Mutating a helical minibinder against an Acidobacteriota MOSC domain protein

A phenylalanine on a short helix was the most distinctive residue of this site, the lone aromatic among small, polar and positively charged neighbors. The target was a MOSC domain-containing protein from unclassified Acidobacteriota, possibly a single domain of it, and the binder had 77 residues. All structures and outcomes here were computed, and only experiments could confirm them.

Target sequence: MTSETRPHVRALFVSPRQGEPMQPRPQVLARAEHGFDGDAHARPGGSRQVLLLDAETLAALGVAPGALKENITTESLDVPRLQPGTRLRVGSALLEITKECTPCAFVESVQAGLLEKVRGRRGMLARVVEGGPIQVGDSVQVEKTKSENRNS

Starting binder: MKKEFAKEVKRLIKETRKELDKFNKKTKEYDKADDLLVMITDLVGVRPLTEKIIKDIREYIKELLKLVKILKRMAAQ

Co-folded model of the target and the binder:
């Protein structure tokens, strides 16, 4: 256990033009139902607005943050175990996990053999429910869904 | 030639994205088509553009075009 770590944003990335490498940012503006300002990979209105990937998976794979085109690199969050519908408070923004990111042959171009190794841990896609600024170092908190039992 | 292939794929990406943006984004068909287009976009930018990558792109395009036909029919109803 790295002990003092609560889930947080380790790195943030956007790509200004499709097909170009991700560029690190100290902060981003998340926009509801859109993604990050300045990110050409965002797909407004759909399930692919923001991609999250944990730094622990990247380290285990020997791959640098941003190389698999994630927008948010998290630390101390078990991204592979997040389920669709889970909501995350990330700095000022609220995200909702939509689906697992499906690996494709691009992953193999980053590192030979990586496509096989990344199975089940290629990252999770999300939509932006509430916009707001996000900075490197911001907390990432899994929010509980509303509970009907708690109203009694 | 690989250069001409990449040019043609980039043109297809641009045109298909324009079409996809007009469809209902809440369908399984749209979701899969969007995934395929993203995969093609990622692959066409890889250097060097190997024969394996070209083969993968062609397979994804074939699947993408089938879904676009389905989406067009759904939108016409």
């Amino acid at each position: 256990m790295t002990s003092e770590t609560r889930p947080h944003v380790r790195a943030l990335f956007v790509s200004p033009r499709q097909g170009e490498p991700m560029q690190p940012r100290p902060q981003v503006l998340a926009r509801a139902e859109h993604g990050f300002d300045g990110d050409a990979h965002a797909r407004p209105g759909g399930s692919r607005q923001v991609l999250l990937l944990d730094a622990e998976t990247l380290a285990a794979l020997g791959v640098a943050p941003g190389a698999l085109k994630e927008n948010i690199t998290t630390e101390s969050l078990d991204v592979p175990r997040l389920q669709p519908g889970t909501r995350l408070r990330v700095g000022s923004a609220l995200l909702e996990i939509t689906k697992e990111c499906t690996p494709c042959a691009f992953v193999e171009s980053v590192q030979a053999g990586l496509l096989e190794k990344v199975r089940g841990r290629r990252g999770m896609l999300a939509r932006v429910v509430e916009g707001g600024p996000i900075q490197v170092g911001d907390s990432v908190q899994v929010e509980k869904t509303k509970s009907e039992n708690r109203n009694s | 030639m690989k250069k001409e292939f990449a040019k043609e794929v980039k043109r297809l990406i641009k045109e298909t994205r324009k079409e996809l943006d007009k469809f209902n984004k809440k369908t399984k068909e749209y979701d899969k088509a969007d995934d395929l287009l993203v995969m093609i976009t990622d692959l066409v930018g890889v250097r060097p553009l190997t024969e394996k990558i070209i083969k993968d792109i062609r397979e994804y395009i074939k699947e993408l075009l089938k879904l676009v036909k389905i989406l067009k029919r759904m939108a016409a109803q």

The binder's second helix ran past target S47, R48, K69 and K99 to the phenylalanine, F106. Each trial was compared with the parent, meaning the best design up to that point.

Trial 1 made K26->F in a binder loop, where the lysine hydrogen-bonded to the backbone of target G45. It ranked far worse, and the complex could not be modelled reliably. An aromatic ring may suit this loop poorly, but there were no dependable contacts to show why.

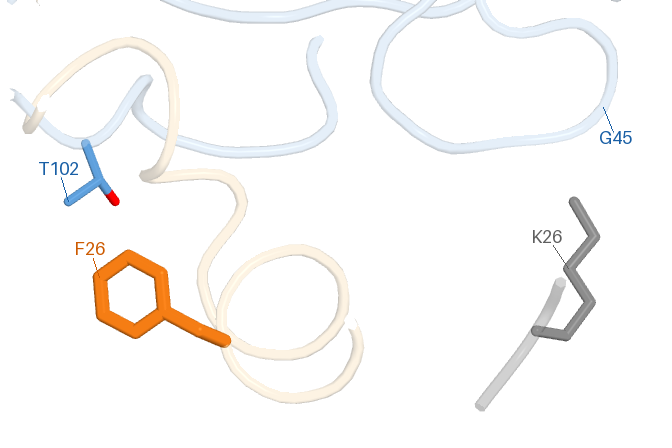
K26->F laid onto the parent's pose near target G45 and T102, with the old side chain gray, the new one orange and target residues blue. In every panel, a dashed line is a polar contact in that particular model; only those that persist from model to model count as bonds in the text.

In trial 2, D42->Y replaced a second-helix aspartate that lay against target F106 and K69 and formed a salt bridge with the latter. The mutation was computed to be unfavorable. Tyrosine still met both residues and reached target H41, but the bridge was gone, and the ring was perhaps too bulky to offer a good fit in exchange.

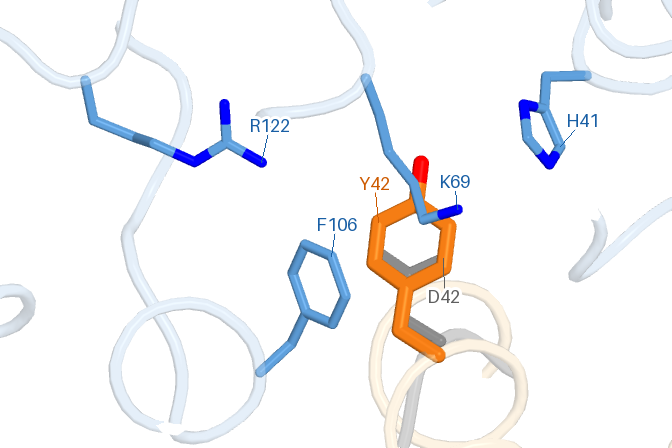
D42->Y with target H41, K69, F106 and R122.

Trial 3 reversed a charge with K25->E, at a loop lysine that rested against target G45. The ranking was essentially unchanged, and the parent stayed. Glutamate made no lasting contact, and binder K26 lost its hydrogen bond, while binder Y60 gained one to the backbone of target A105. Either these changes offset each other or the loop contacts mattered little.

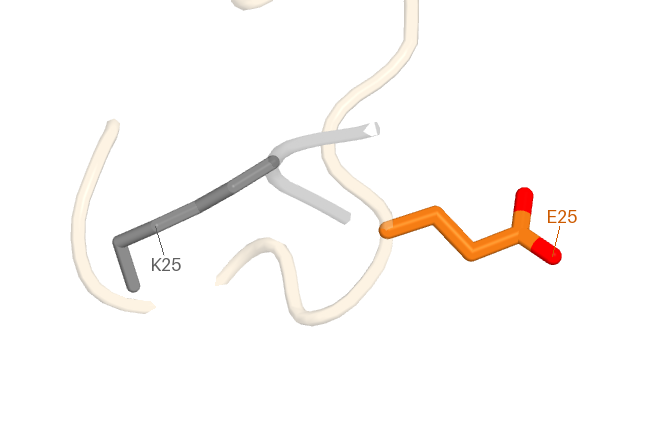
K25->E, with the old binder laid onto the new pose and no target residue near enough to draw.

Trial 4 tested M39->V, at a second-helix methionine lying across target T102 and C104. This ranked worse. Valine had no consistent contact with the target, probably because its short, branched side chain could not span the gap that methionine crossed.

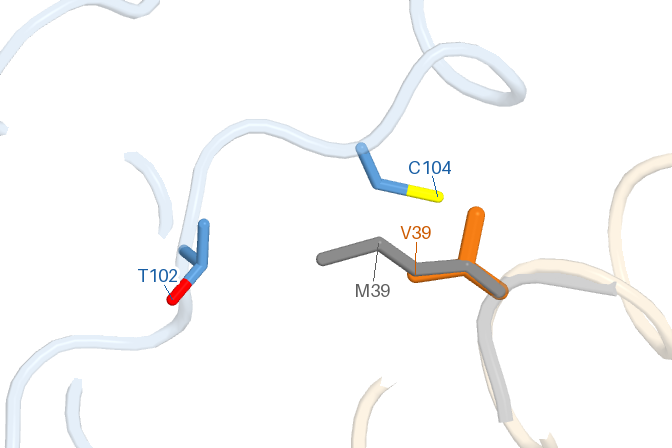
M39->V beside target T102 and C104.

Binder D35, on the same helix, formed salt bridges with target R48 and K99, and trial 5 made D35->S. The change was computed to be unfavorable. Serine kept only a hydrogen bond to R48. Binder D34 picked up a bridge to that arginine, and binder K26 lost its hydrogen bond. A neutral hydroxyl was likely a poor substitute for a carboxylate between two positive groups.

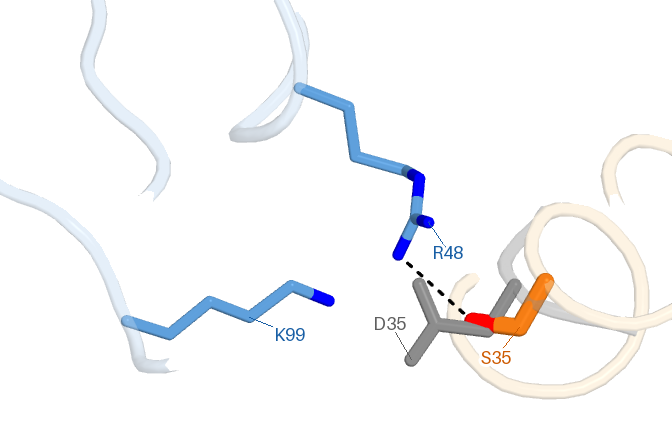
D35->S with target R48 and K99.

Trial 6 returned to the aspartate against target K69 and F106 with D42->A. The variant ranked worse than the parent. Alanine only grazed target C104 and F106, while binder M39 lost contact with C104 and binder L43 with F106. A new salt bridge from binder K26 to target E33 did not compensate. Removing most of the side chain seemed to loosen the surrounding patch.

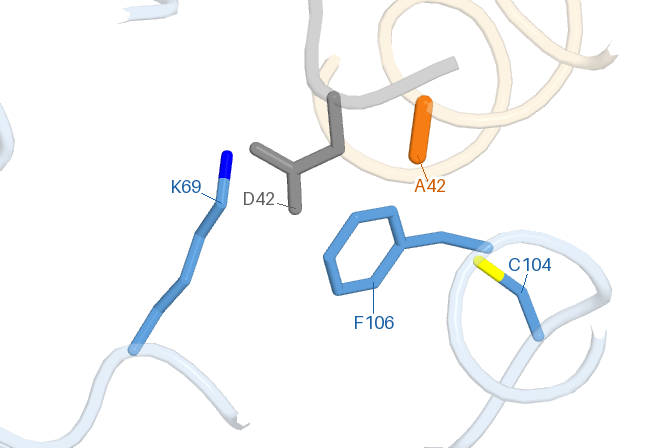
D42->A among target K69, C104 and F106.

Trial 7 made D31->N in the second helix, where the aspartate hydrogen-bonded to target S47 and leaned on target K99 in a salt bridge. The computed effect was unfavorable. Asparagine merely brushed both partners, and binder K26 again lost its hydrogen bond. Since the two side chains are similar in size, the negative charge was probably what the position missed.

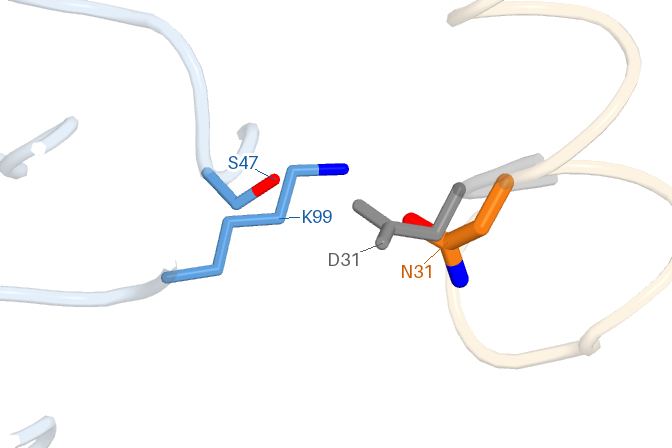
D31->N next to target S47 and K99.

Trial 8 combined D31->E, at that same partner of target S47 and K99, with Y60->N, at a third-helix tyrosine that lightly touched target C104 and A105. Together they ranked worse. Glutamate preserved the hydrogen bond and the salt bridge, whereas N60 made no stable contact. The cost could have come from the longer acid, the missing ring or both.

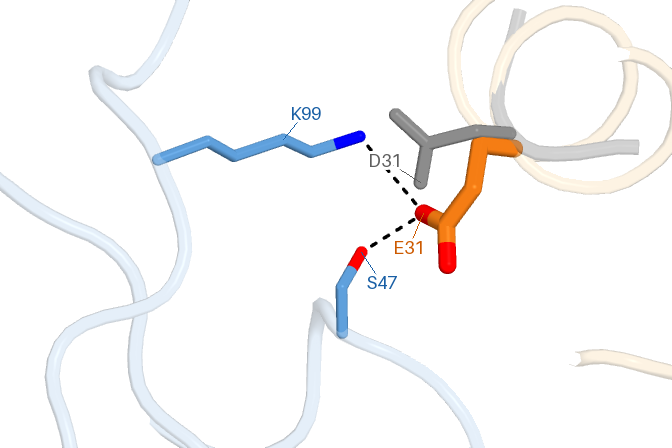
D31->E with target S47 and K99.

Trial 9 paired I13->R, at a first-helix position with no regular target contact, with D31->Y, again at the aspartate holding target S47 and K99. The pair was computed to be strongly unfavorable, and no trustworthy arrangement of the complex emerged. Tyrosine removed the acid, and arginine may have disturbed the binder's own hydrophobic packing, but their effects could not be separated.

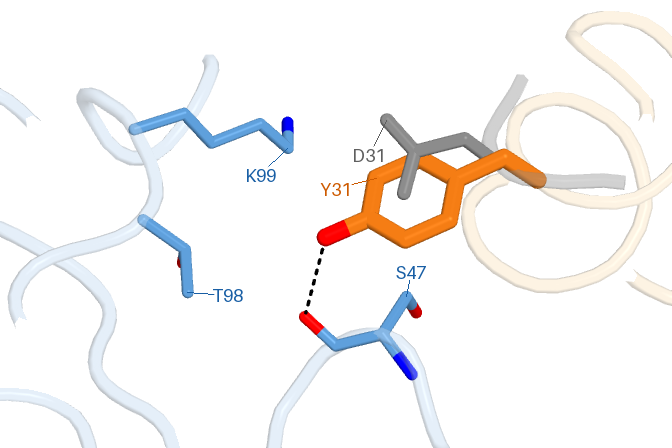
D31->Y near target S47, T98 and K99.

In trial 10, D42->L changed the aspartate that touched target F106 and bridged to target K69. It ranked better and became the parent. Leucine lay against both residues, and binder L43 gained contact with target C104, although binder M39 lost target T102. Nonpolar contact with the ring and the lysine's hydrocarbon stem apparently outweighed the salt bridge. Given the tyrosine and alanine results, size seemed to matter as well.

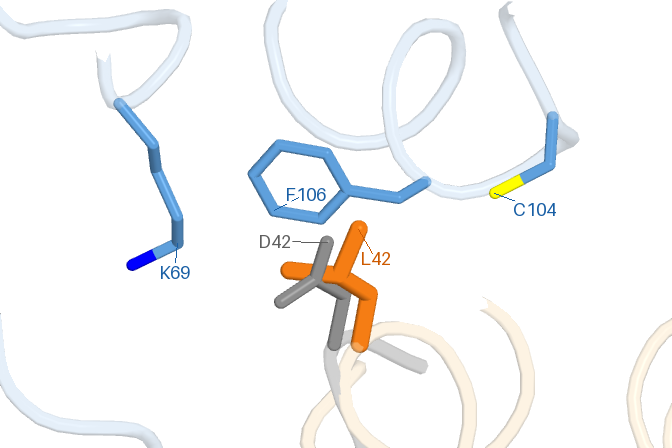
D42->L with target K69, C104 and F106.

Trial 11 made G45->Y at the end of the binder's second helix, where the glycine had no persistent target contact. This ranked far worse, with no reliable placement of the binder. Glycine can adopt backbone angles at a helix end that other residues resist, but no contacts were available to establish a cause.

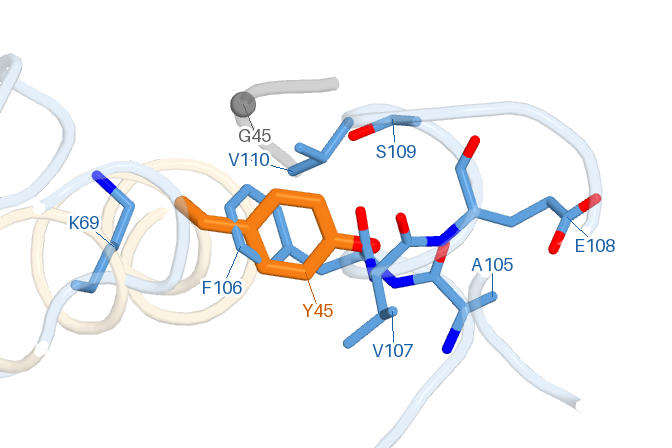
G45->Y laid onto the parent's pose, near target K69 and the stretch from A105 to V110.

Trial 12 made G45->Y together with M74->R in the third helix. Neither original residue was in regular contact with the target. The combination was computed to be favorable, and both mutations were carried forward. Y45 settled against target Q18 and G19, extending the interface, while R74 stayed clear of the target. Because tyrosine alone had ranked far worse, its success depended on the arginine. The contacts did not explain this, though an effect on the binder's fold was possible.

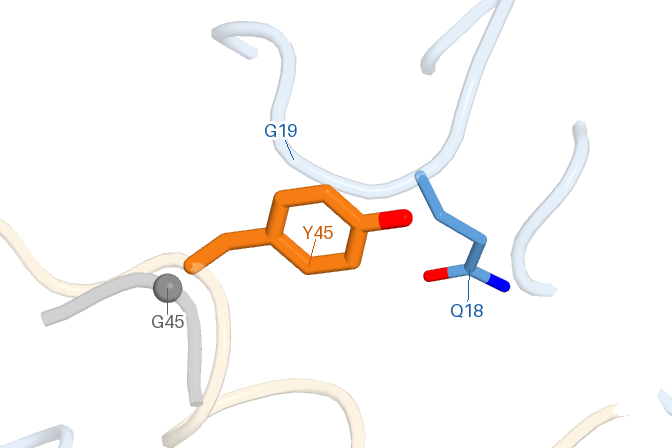
G45->Y beside target Q18 and G19.

Trial 13 tried M39->F at the methionine spanning target T102 and C104. The variant ranked far worse and yielded no dependable model of the complex. Taken with the valine result, this suggested that the position needed both reach and flexibility, and that a rigid ring could not adapt to the surface.

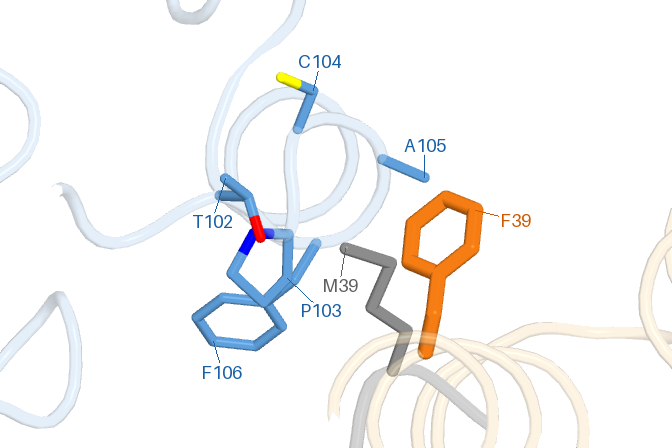
M39->F with the target stretch from T102 to F106.

Trial 14 made D31->E alone, lengthening the acid that engaged target S47 and K99. It was computed to be strongly unfavorable, and the binder's position became uncertain. Charge alone was evidently not enough, and aspartate's shorter reach probably mattered too. Glutamate had kept those contacts in trial 8, however, so the severity may have depended on the parent.

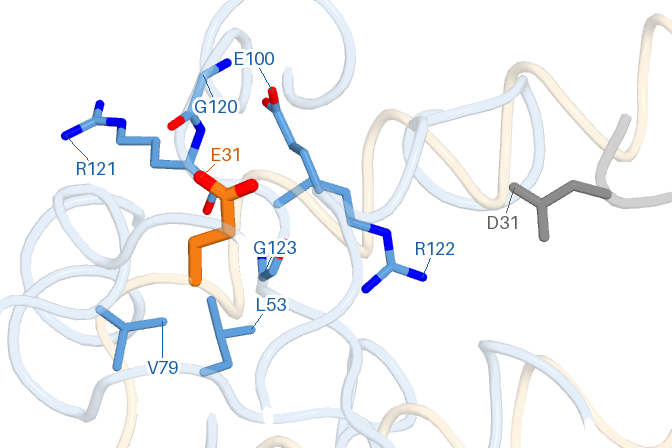
D31->E laid onto the parent's pose, with target residues including E100, R121 and R122.

In trial 15, L42->I exchanged the leucine against target K69 and F106 for its isomer. The design ranked far worse. Isoleucine retained F106 but lost K69, and binder V46 came away from target S109. Branching closer to the backbone likely put the same bulk in the wrong place.

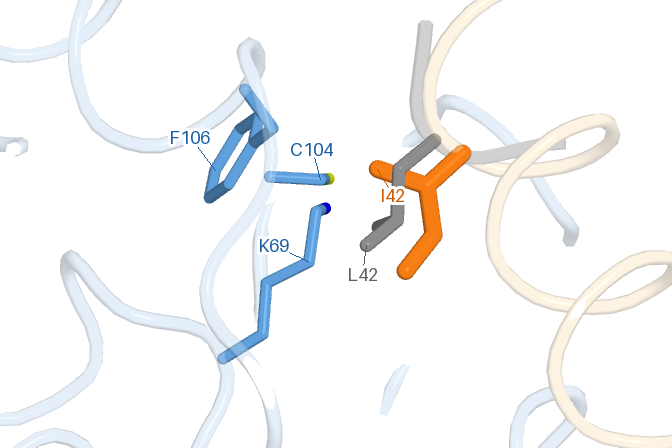
L42->I with target K69, C104 and F106.

Trial 16 shortened the same leucine, the partner of target K69 and F106, with L42->A. The computed effect was strongly unfavorable. Alanine touched only F106, and binder K25 lost contact with target G45. As with isoleucine, a side chain that missed K69 appeared to leave this spot underfilled.

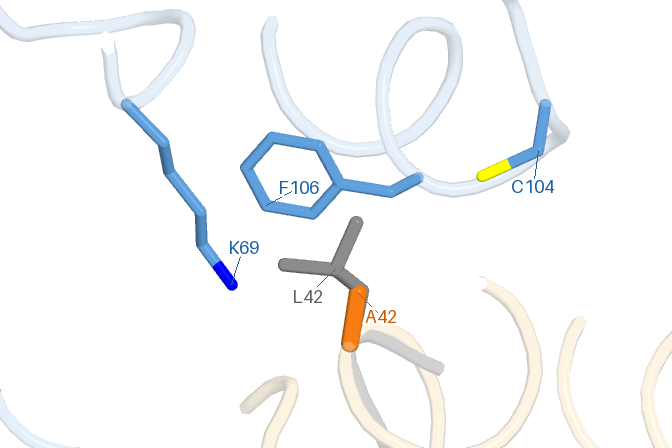
L42->A among target K69, C104 and F106.

Trial 17 introduced V38->W and V46->F. Binder V38, in the second helix, lay against target R43 and R48, and V46, in the following loop, against target S109. This variant ranked far worse. W38 met target H41 and R48, and F46 reached target G19, E20, K69 and F106. Binder D34 gained a bridge to target R48 and binder R47 touched target S109, but binder L42 lost target K69. The rings may have crowded out a better fit, though neither could be blamed individually.

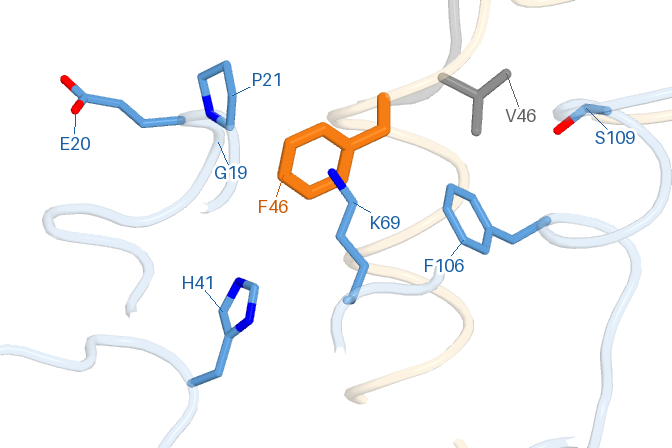
V46->F with target residues including G19, E20, K69, F106 and S109.

Trial 18 made T41->D, at a second-helix threonine resting against target Q18. The mutation was computed to be favorable and was kept. Aspartate held that contact and added a hydrogen bond to Q18. Elsewhere, binder D21 and D34 formed salt bridges with target R43, and binder K25 hydrogen-bonded to the backbone of target P44. Binder D31 no longer leaned on target K99, though their salt bridge remained. The carboxylate likely suited the glutamine's amide, and a small shift in pose may have supplied the other gains.

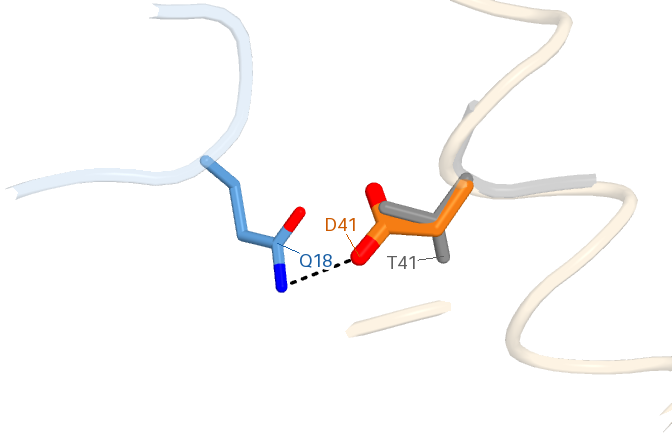
T41->D beside target Q18.

The best design overall came from trial 18 and carried T41->D, D42->L, G45->Y and M74->R. It ranked far better than the start, and its interface was predicted with confidence.

Final binder: MKKEFAKEVKRLIKETRKELDKFNKKTKEYDKADDLLVMIDLLVYVRPLTEKIIKDIREYIKELLKLVKILKRRAAQ

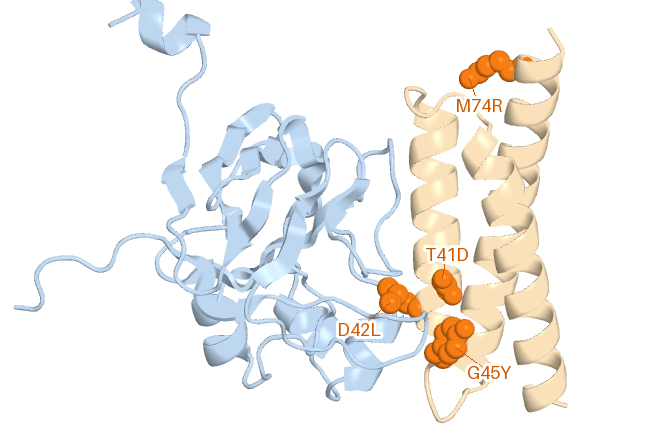
The whole final complex, with the target pale blue, the binder pale orange and side chains that differ from the start as orange spheres.

The predictions favored a second helix with an acidic stretch followed by a closely fitted nonpolar one. Aspartate was preferred at binder position 31, facing target S47 and K99, and at 35, facing target R48 and K99. Binder D21 and D34 complemented target R43 in the final model, though neither was mutated. Aspartate was also favored at binder position 41, where it hydrogen-bonded to target Q18.

Around target F106, the predictions favored leucine at binder position 42, reaching both the ring and target K69, and flexible methionine at 39, across target T102 and C104. Binder L43 and V46 completed that patch, while V38 lay against target R43 and R48. Tyrosine at binder position 45 covered target Q18 and G19, but was favored only in the company of R74.

The computed results argued against neutralizing binder D31 or D35, lengthening D31, shrinking position 39 or 42, or using isoleucine at 42. They also discouraged aromatic rings at binder positions 26, 39 and 42, and at 38 and 46 together. Across these trials, matching charge and side-chain shape was predicted to serve this target better than simply adding bulk.